A tryptophan sits in a loop of bacterial SsrA-binding protein, the target, at a site rich in arginine and lysine. Mutations were tried on an 84-residue helical minibinder, each mutant being built from and compared with the template, the best design up to that point. Every structure and binding effect described here was predicted by computation, not measured.

Target: MAKEKGTHVIARNRKARHDYHIEATVEAGIVLQGTEVKSLRMGRASLVDGFASISRGEIWLEGVHIPEYTQGTWTNHAARRKRKLLMHRAEIDKLAAKGRETGYTLVPLSLYFKDGRAKAEIALAKGKKEYDKRHALRERQDRREAERAMSLRRAR

Starting binder: DEELEELERSFEKFMEMVFSNLRQVVDLMDDFVERYYEEYGGEDGELVSELYNMVDRLAERLMEYFDRVFREFREALRRRRRRQ

Modelled complex:
């Protein structure tokens, strides 16, 4: 019988991948309330407004929507509460140093269960300009054309 | 009390079904983007980003609306039982 291992995605921030150039990612634990864990197991989370901030040597997840489930119903008024992220101090310090540079922000790319524990993928991200998006797209198109040419040679 | 518990179970199942279907819609969007947008219209990356944002916000609003309506029904039922 297959044992529950690996990663089970709860939510992805698909918008962020189109808005930002992702320079680096770090996995973090998340301090949750019991009422929030049940919501995550049902997949109820939204990352689209999420960001991370560093204060007093700790890193916090903000703007992420996770409703609370209690007494057979969901409530949403505290769904965007600030949540502590768990990662090694050295990683926090590196993100803090880079995050001070102009144009960088920390955004959540995904939430997932890893071996039964809730984790967040936190990205060091820089906003894209419309011009930069067009150049990145042309580079991707060039790569696809090369791959297509190779694929056509092999399909013979 | 039994009636209230049945209502809560039914609502939970309803909400799980709604969210599961919304997730399937998002998965289909991922397939569409991977297959078509990157190949034909990569210049429309802002449109794809906006589409994901709109779907995510719609899902959030829809779930919050149902949460509110359910709470109102539950409270109304509770008030009726106290008067009886």
């Amino acid at each position: 019988m297959a044992k529950e291992k690996g990663t089970h995605v709860i939510a992805r921030n698909r918008k962020a991948r189109h808005d930002y150039h992702i320079e680096a990612t770090v996995e973090a634990g998340i301090v949750l309330q019991g009422t929030e864990v049940k919501s995550l197991r049902m997949g109820r989370a939204s990352l689209v407004d999420g960001f991370a901030s560093i204060s007093r040597g700790e890193i916090w997840l903000e703007g992420v929507h996770i409703p609370e489930y209690t007494q057979g119903t969901w409530t949403n008024h505290a769904a965007r509460r600030k949540r502590k992220l768990l990662m090694h101090r050295a990683e926090i310090d590196k993100l803090a140093a880079k995050g001070r540079e102009t144009g960088y922000t920390l955004v959540p790319l995904s939430l997932y269960f890893k071996d039964g524990r809730a984790k967040a993928e936190i990205a060091l991200a820089k906003g894209k300009k419309e011009y930069d998006k067009r150049h990145a797209l042309r580079e991707r198109q060039d790569r696809r054309e090369a791959e297509r040419a190779m694929s056509l040679r092999r399909a013979r | 009390d039994e009636e209230l518990e049945e209502l809560e179970r039914s609502f939970e199942k309803f909400m799980e079904m709604v969210f599961s279907n919304l997730r399937q819609v998002v998965d289909l969007m991922d397939d569409f983007v991977e297959r078509y947008y990157e190949e034909y219209g990569g210049e429309d990356g802002e449109l794809v980003s906006e589409l994901y944002n709109m779907v995510d916000r719609l899902a959030e609003r829809l779930m919050e609306y149902f949460d509110r309506v359910f709470r109102e029904f539950r409270e109304a039922l509770r008030r009726r039982r106290r008067r009886q």

## Mutant 1

Phe19→Gln, Glu39→Phe, Tyr52→Glu and Arg57→Thr together scored below the starting binder, which remained the template. Neither could be placed reliably on the target, so no contacts explained the difference.

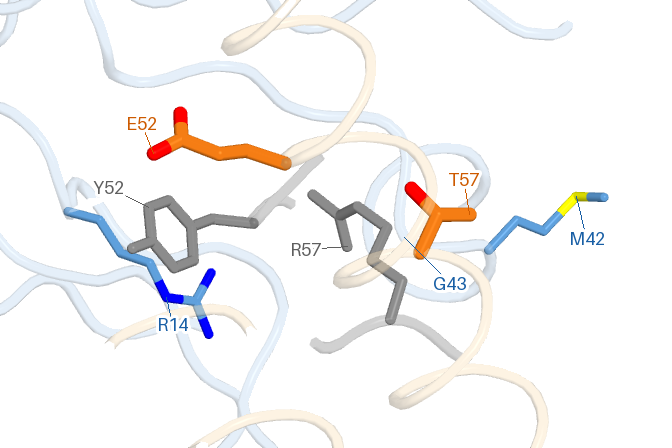
Tyr52→Glu and Arg57→Thr with target Arg14, Met42 and Gly43, old side chains in gray, new ones in orange and target residues in blue. Throughout, dashed lines are the polar contacts of just the one model drawn; a bond that most other predictions lack is treated as absent in the text.

## Mutant 2

Tyr52→Phe, in the second helix, was predicted to improve binding and became the template. A credible pose emerged, with the ring against target Arg14, Lys15 and His18. Phenylalanine probably suited the hydrocarbon stems of those basic side chains, with no hydroxyl to accommodate.

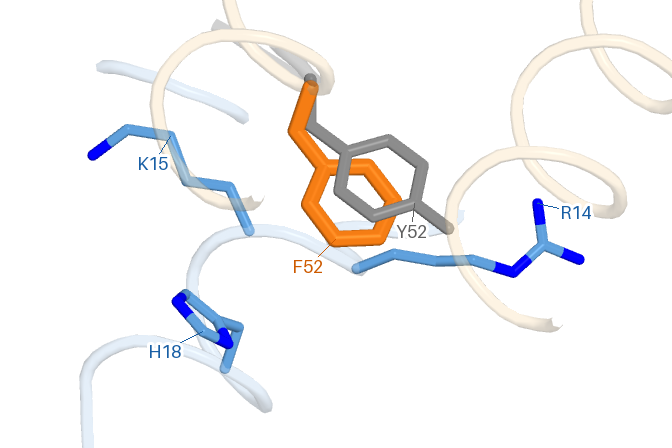
Tyr52→Phe with target Arg14, Lys15 and His18.

## Mutant 3

Asp27→Glu, Ser49→Tyr, Asp56→Thr and Arg71→Tyr were computed to be strongly unfavorable. In the template, binder Ser49 hydrogen-bonded to target Asp19, and binder Asp56 to target Ser46 while resting on target Val48. The other two only grazed the target. The pose became uncertain, and no single mutation could be blamed.

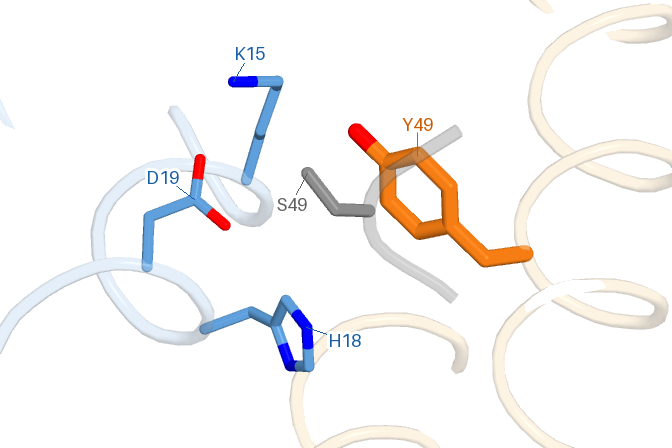
Ser49→Tyr on the template's pose, with target Lys15, His18 and Asp19.

## Mutant 4

With Glu64→Ile, the modelled interaction got weaker. The second-helix glutamate had merely brushed target Asn76, yet the mutant had no dependable pose. So faint a contact explained little, though a hydrophobic side chain may have fitted poorly in these polar surroundings.

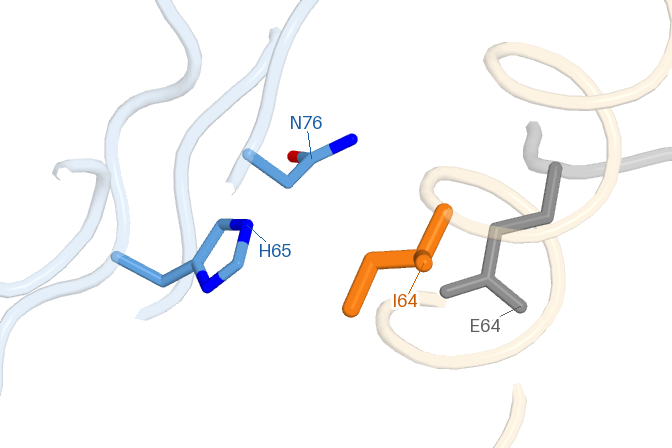
Glu64→Ile with target His65 and Asn76.

## Mutant 5

Ser49→Met was predicted to impair binding severely. It removed the hydroxyl that bonded to target Asp19, and the binder no longer docked convincingly. Methionine is longer and cannot donate a comparable hydrogen bond.

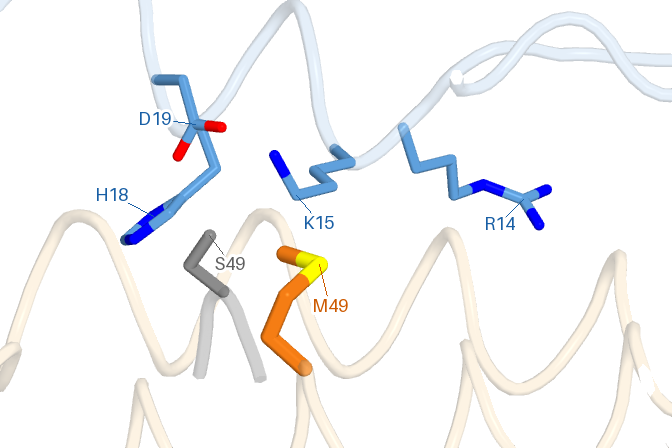
Ser49→Met on the template's pose, with target Arg14, Lys15, His18 and Asp19.

## Mutant 6

Ser49→Gln scored far below the template. Although glutamine can donate hydrogen bonds, no reliable pose remained. Together with methionine, this suggested that the space beside target Asp19 called for a short side chain, and that polarity alone was not enough.

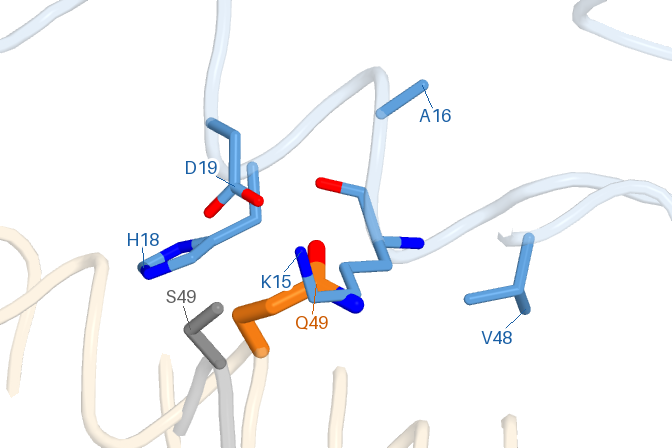
Ser49→Gln on the template's pose, with target Lys15, His18 and Asp19.

## Mutant 7

Pairing Phe19→Leu with Arg71→Glu was predicted to weaken binding greatly. The first-helix phenylalanine had lain against target Met42, Arg44 and Trp74, while the arginine just reached target Thr73. Either the lost ring or the reversed charge could have left the pose unresolved.

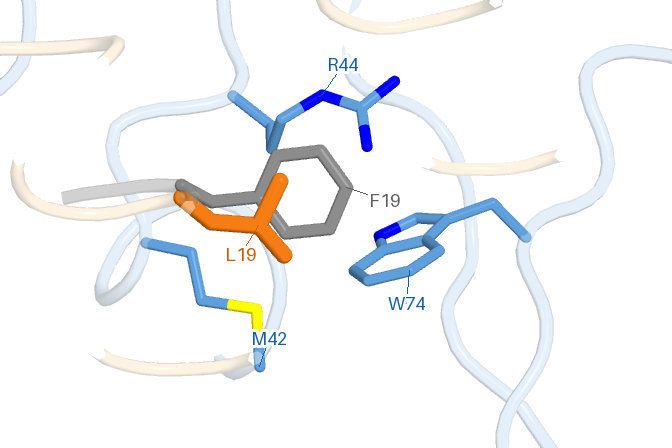
Phe19→Leu on the template's pose, with target Met42, Arg44 and Trp74.

## Mutant 8

Asp30→Glu and Gly45→Ser were computed to be favorable, and both entered the template. Binder residue 30 stayed against target Arg14. Binder Ser45 kept glycine's backbone hydrogen bond to target His18 and added one from its hydroxyl.

The pose shifted: binder Arg57 gained a salt bridge with target Asp49 and contact with target Val48, but approached the like-charged target Arg80, and binder Asp56 lost its bond to target Ser46. The new hydroxyl plausibly helped, though it was not tested alone.

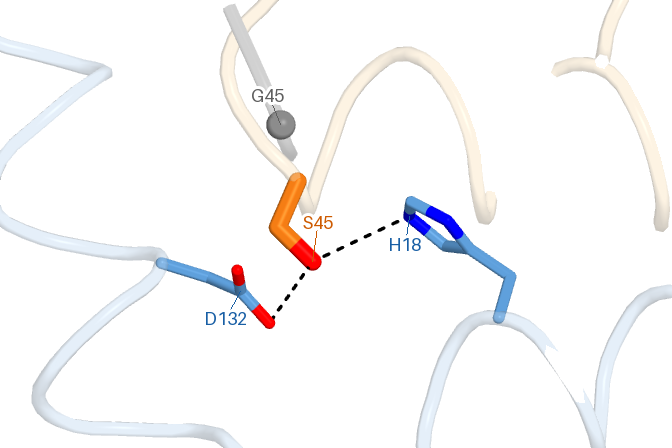
Gly45→Ser with target His18 and Asp132.

## Mutant 9

The modelled interaction got much weaker with Glu39→Asp, Tyr40→Asn, Ser45→Ala and Phe52→Arg, and the pose was uncertain. The first two positions had no persistent target contact. Likelier causes were alanine's missing hydroxyl beside target His18 and a positive charge replacing the ring by target Arg14 and Lys15.

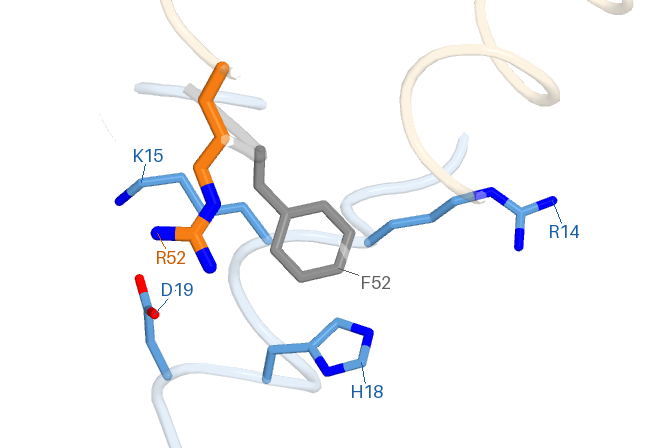
Phe52→Arg with target Arg14, Lys15, His18 and Asp19.

## Mutant 10

Glu30→Arg with Phe70→Tyr scored far below the template and gave no trustworthy pose. The glutamate had rested on target Arg14, and the phenylalanine on target Trp74. Repulsion between arginines was a reasonable suspect, but the added hydroxyl could not be excluded.

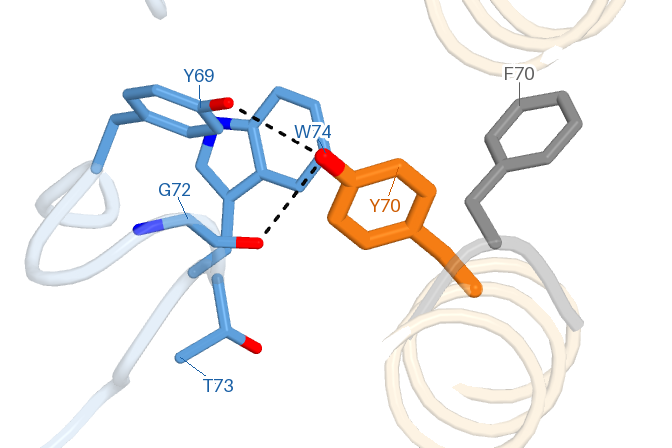
Phe70→Tyr with target Tyr69, Gly72, Thr73 and Trp74.

## Mutant 11

Tyr40→Met was predicted to strengthen binding and was carried forward. Neither side chain at this first-helix position touched the target consistently, so the contacts did not account for the gain.

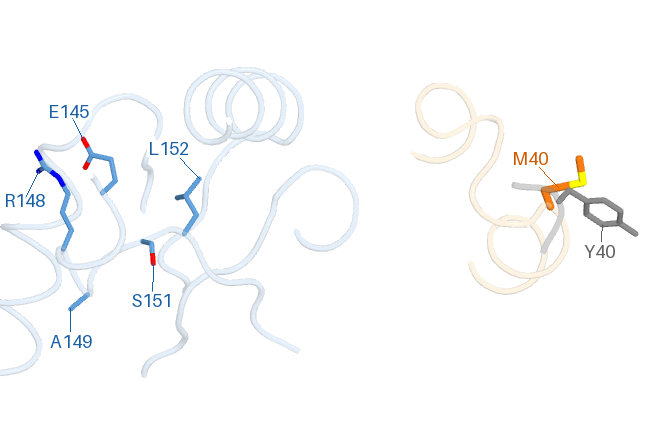
Tyr40→Met with target Glu145, Arg148, Ala149, Ser151 and Leu152.

## Mutant 12

Asp27→Lys, Glu30→Tyr, Asp67→Gln and Arg74→Leu were predicted to impair binding heavily. The first two removed acids near target Arg14. Binder Asp67 had formed a salt bridge with target Arg44 and touched target Trp74, and binder Arg74 had bonded to the backbone of target Gly72. Losing negative charge opposite a basic surface may explain why no clear pose survived.

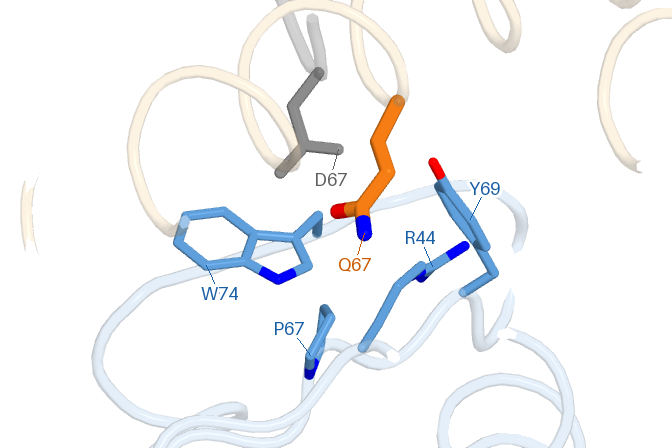
Asp67→Gln with target Arg44, Pro67, Tyr69 and Trp74.

## Mutant 13

Asn53→Asp left predicted binding essentially unchanged and was not kept. Both residues leaned on target Lys15, and the new charge formed no salt bridge. Added contacts, from binder Glu38 to target Leu137 and binder Arg78 to the backbone of target Gln71, brought no net benefit.

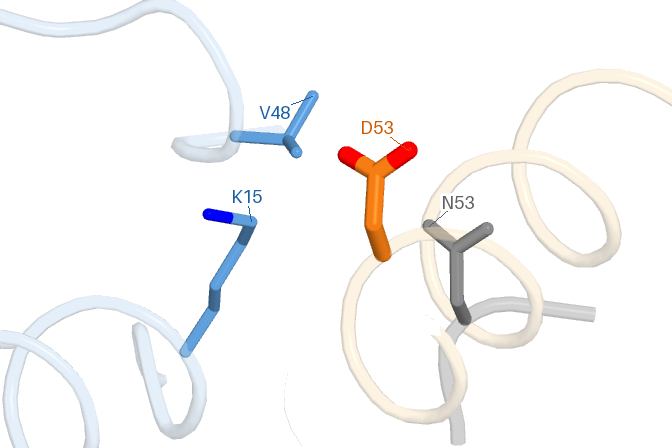
Asn53→Asp with target Lys15 and Val48.

## Mutant 14

Tyr37→Glu was computed to be highly unfavorable. The first-helix ring had packed against target His18, and glutamate offered a hydrogen bond instead. The binder moved, gaining contacts with target Arg14, while its Met15 and Phe19 left target Trp74 and Phe19 also left target Arg44. The ring's broad face apparently seated the binder better than the hydrogen bond did.

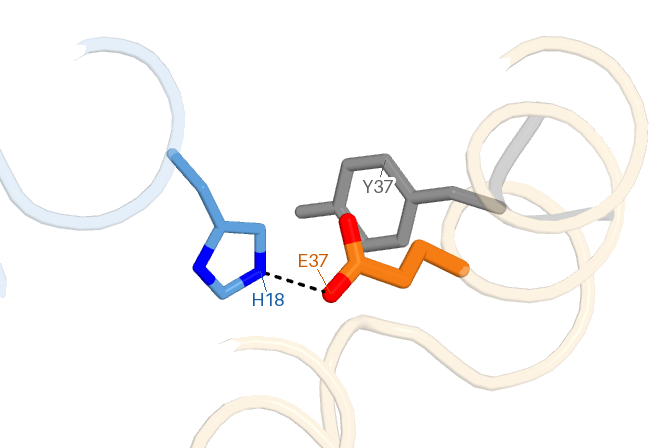
Tyr37→Glu with target His18.

## Mutant 15

Phe19→Ile and Glu30→Trp scored below the template. Isoleucine kept the contacts with target Arg44 and Trp74 and added Met42 and Gly43, while tryptophan extended from target Arg14 to Lys15. However, binder Arg23 lost its hydrogen bonds to the backbone of target Gly43 and Ala45. Wider packing perhaps failed to repay those bonds and the lost acid.

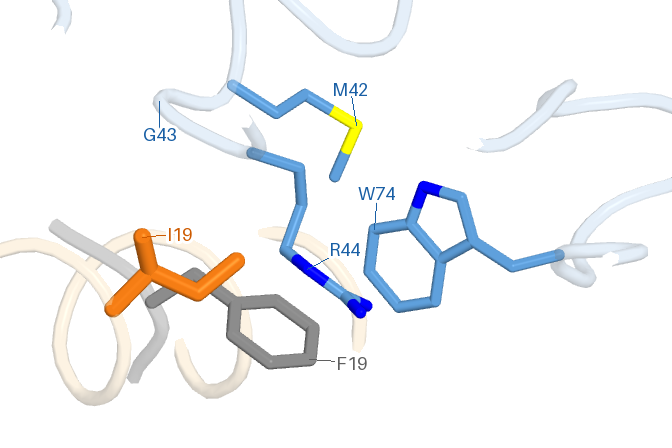
Phe19→Ile with target Met42, Gly43, Arg44 and Trp74.

## Mutant 16

With Phe19→Asp, Leu58→Ala, Asp67→Val and Phe70→Glu, the modelled interaction got stronger, and all four joined the template. Binder Asp19 gave up the ring's contact with target Trp74 and formed a salt bridge with target Arg44. Binder Glu70, where phenylalanine had made no lasting contact in the template, also paired with that arginine and touched target Tyr69. Binder Val67 traded aspartate's salt bridge for packing on target Arg44 and Pro67. Position 58 made no steady contact in either form.

As the pose shifted, binder Asp27 formed a salt bridge with target Arg14 and binder Glu60 bonded to target His65, while binder Met15 and Glu16 left target Trp74 and Met42. Surrounding target Arg44 with acids seemed useful, but individual contributions were not separable.

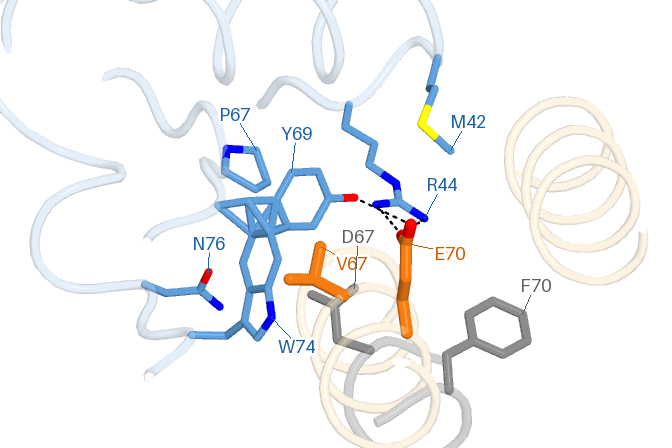
Asp67→Val and Phe70→Glu with target Arg44, Pro67, Tyr69 and Trp74.

## Mutant 17

Glu34→Gln plus Arg74→Glu was predicted to weaken binding. Glutamine lost the glutamate's packing and salt bridge with target Arg14, while binder residue 74 went from no stable contact to grazing target Gly72. The pose moved, and binder Val55 and Asp56 met target Arg14 as binder Asp27 and Asp31 lost their salt bridges to it. Disruption of this acidic cluster was the likeliest cause.

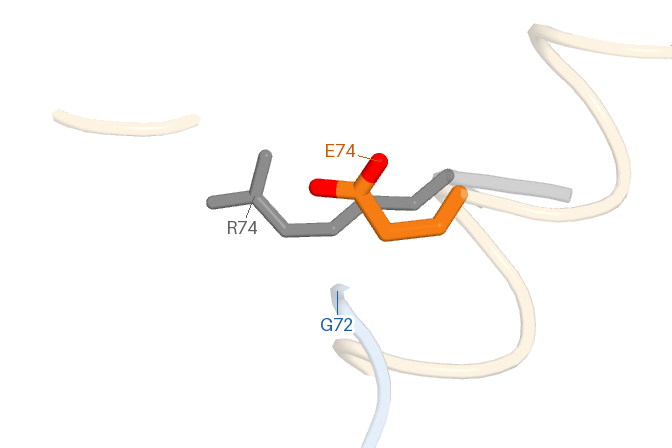
Arg74→Glu with target Gly72.

## Mutant 18

Tyr37→Glu combined with Glu64→Ile scored far below the template, with no convincing pose. Binder Tyr37 had covered target His18, and binder Glu64 by now held a hydrogen bond to target His65 and a salt bridge with target Arg80. Isoleucine could supply neither. Each mutation had also been computed to be unfavorable alone.

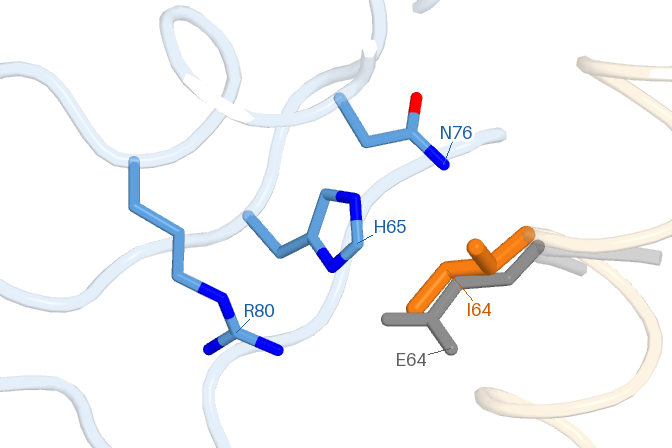
Glu64→Ile on the template's pose, with target His65, Asn76 and Arg80.

## Mutant 19

Glu50→Arg was computed to be about neutral and was not adopted. Neither residue engaged the target steadily, which probably made the charge reversal tolerable. Binder Glu34 stopped packing on target Arg14 and binder Arg71 lost a bond to the backbone of target Trp74, at no evident cost.

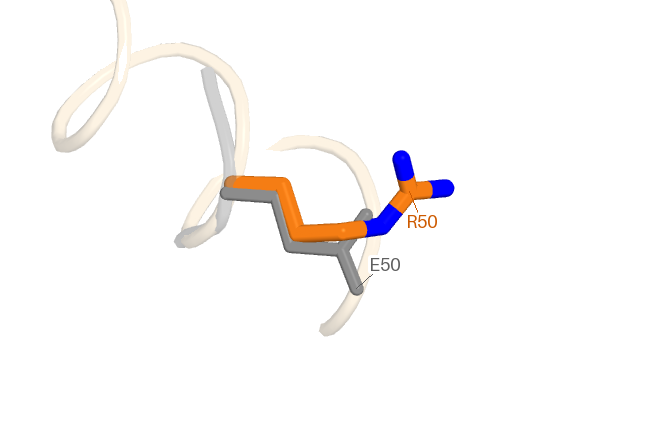
Glu50→Arg, with no target residue close enough to draw.

## The resulting design

Mutant 16 was the best overall, scoring far above the start with a confidently predicted interface. It carried Phe19→Asp, Asp30→Glu, Tyr40→Met, Gly45→Ser, Tyr52→Phe, Leu58→Ala, Asp67→Val and Phe70→Glu.

Final binder: DEELEELERSFEKFMEMVDSNLRQVVDLMEDFVERYYEEMGGEDSELVSELFNMVDRAAERLMEYFVRVEREFREALRRRRRRQ

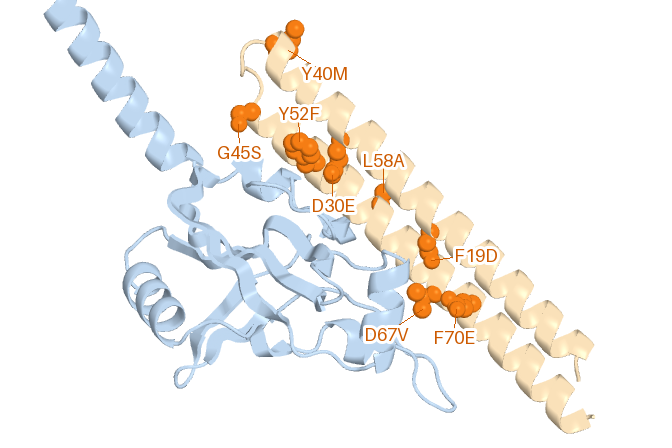
The final complex, with the target pale blue, the binder pale orange and side chains that differ from the start as orange spheres.

## What the target wants

The predictions favored acids facing the target's arginines: binder Asp27, Glu30, Asp31 and Glu34 around Arg14, binder Asp19 and Glu70 at Arg44, and binder Glu60 and Glu64 at Arg80 and His65. This arrangement was inferred mostly from contacts and combined mutations, with only Glu64 changed alone.

Single mutations gave firmer support to the patch around target His18, where the predictions favored aromatic rings at binder positions 37 and 52, phenylalanine over tyrosine at the latter, and a small hydroxyl at 49 for target Asp19. Binder Ser45 added hydrogen bonding to target His18, and binder Met63 and Val67 supplied hydrophobic packing against target Arg44 and Pro67.

The predictions argued against longer side chains at binder position 49, glutamate at 37, isoleucine at 64 and, less certainly, removing acids or adding positive charge near target Arg14. Binder positions 50 and 53 tolerated the charge changes tried, and methionine was favored over tyrosine at 40 for reasons the contacts did not reveal.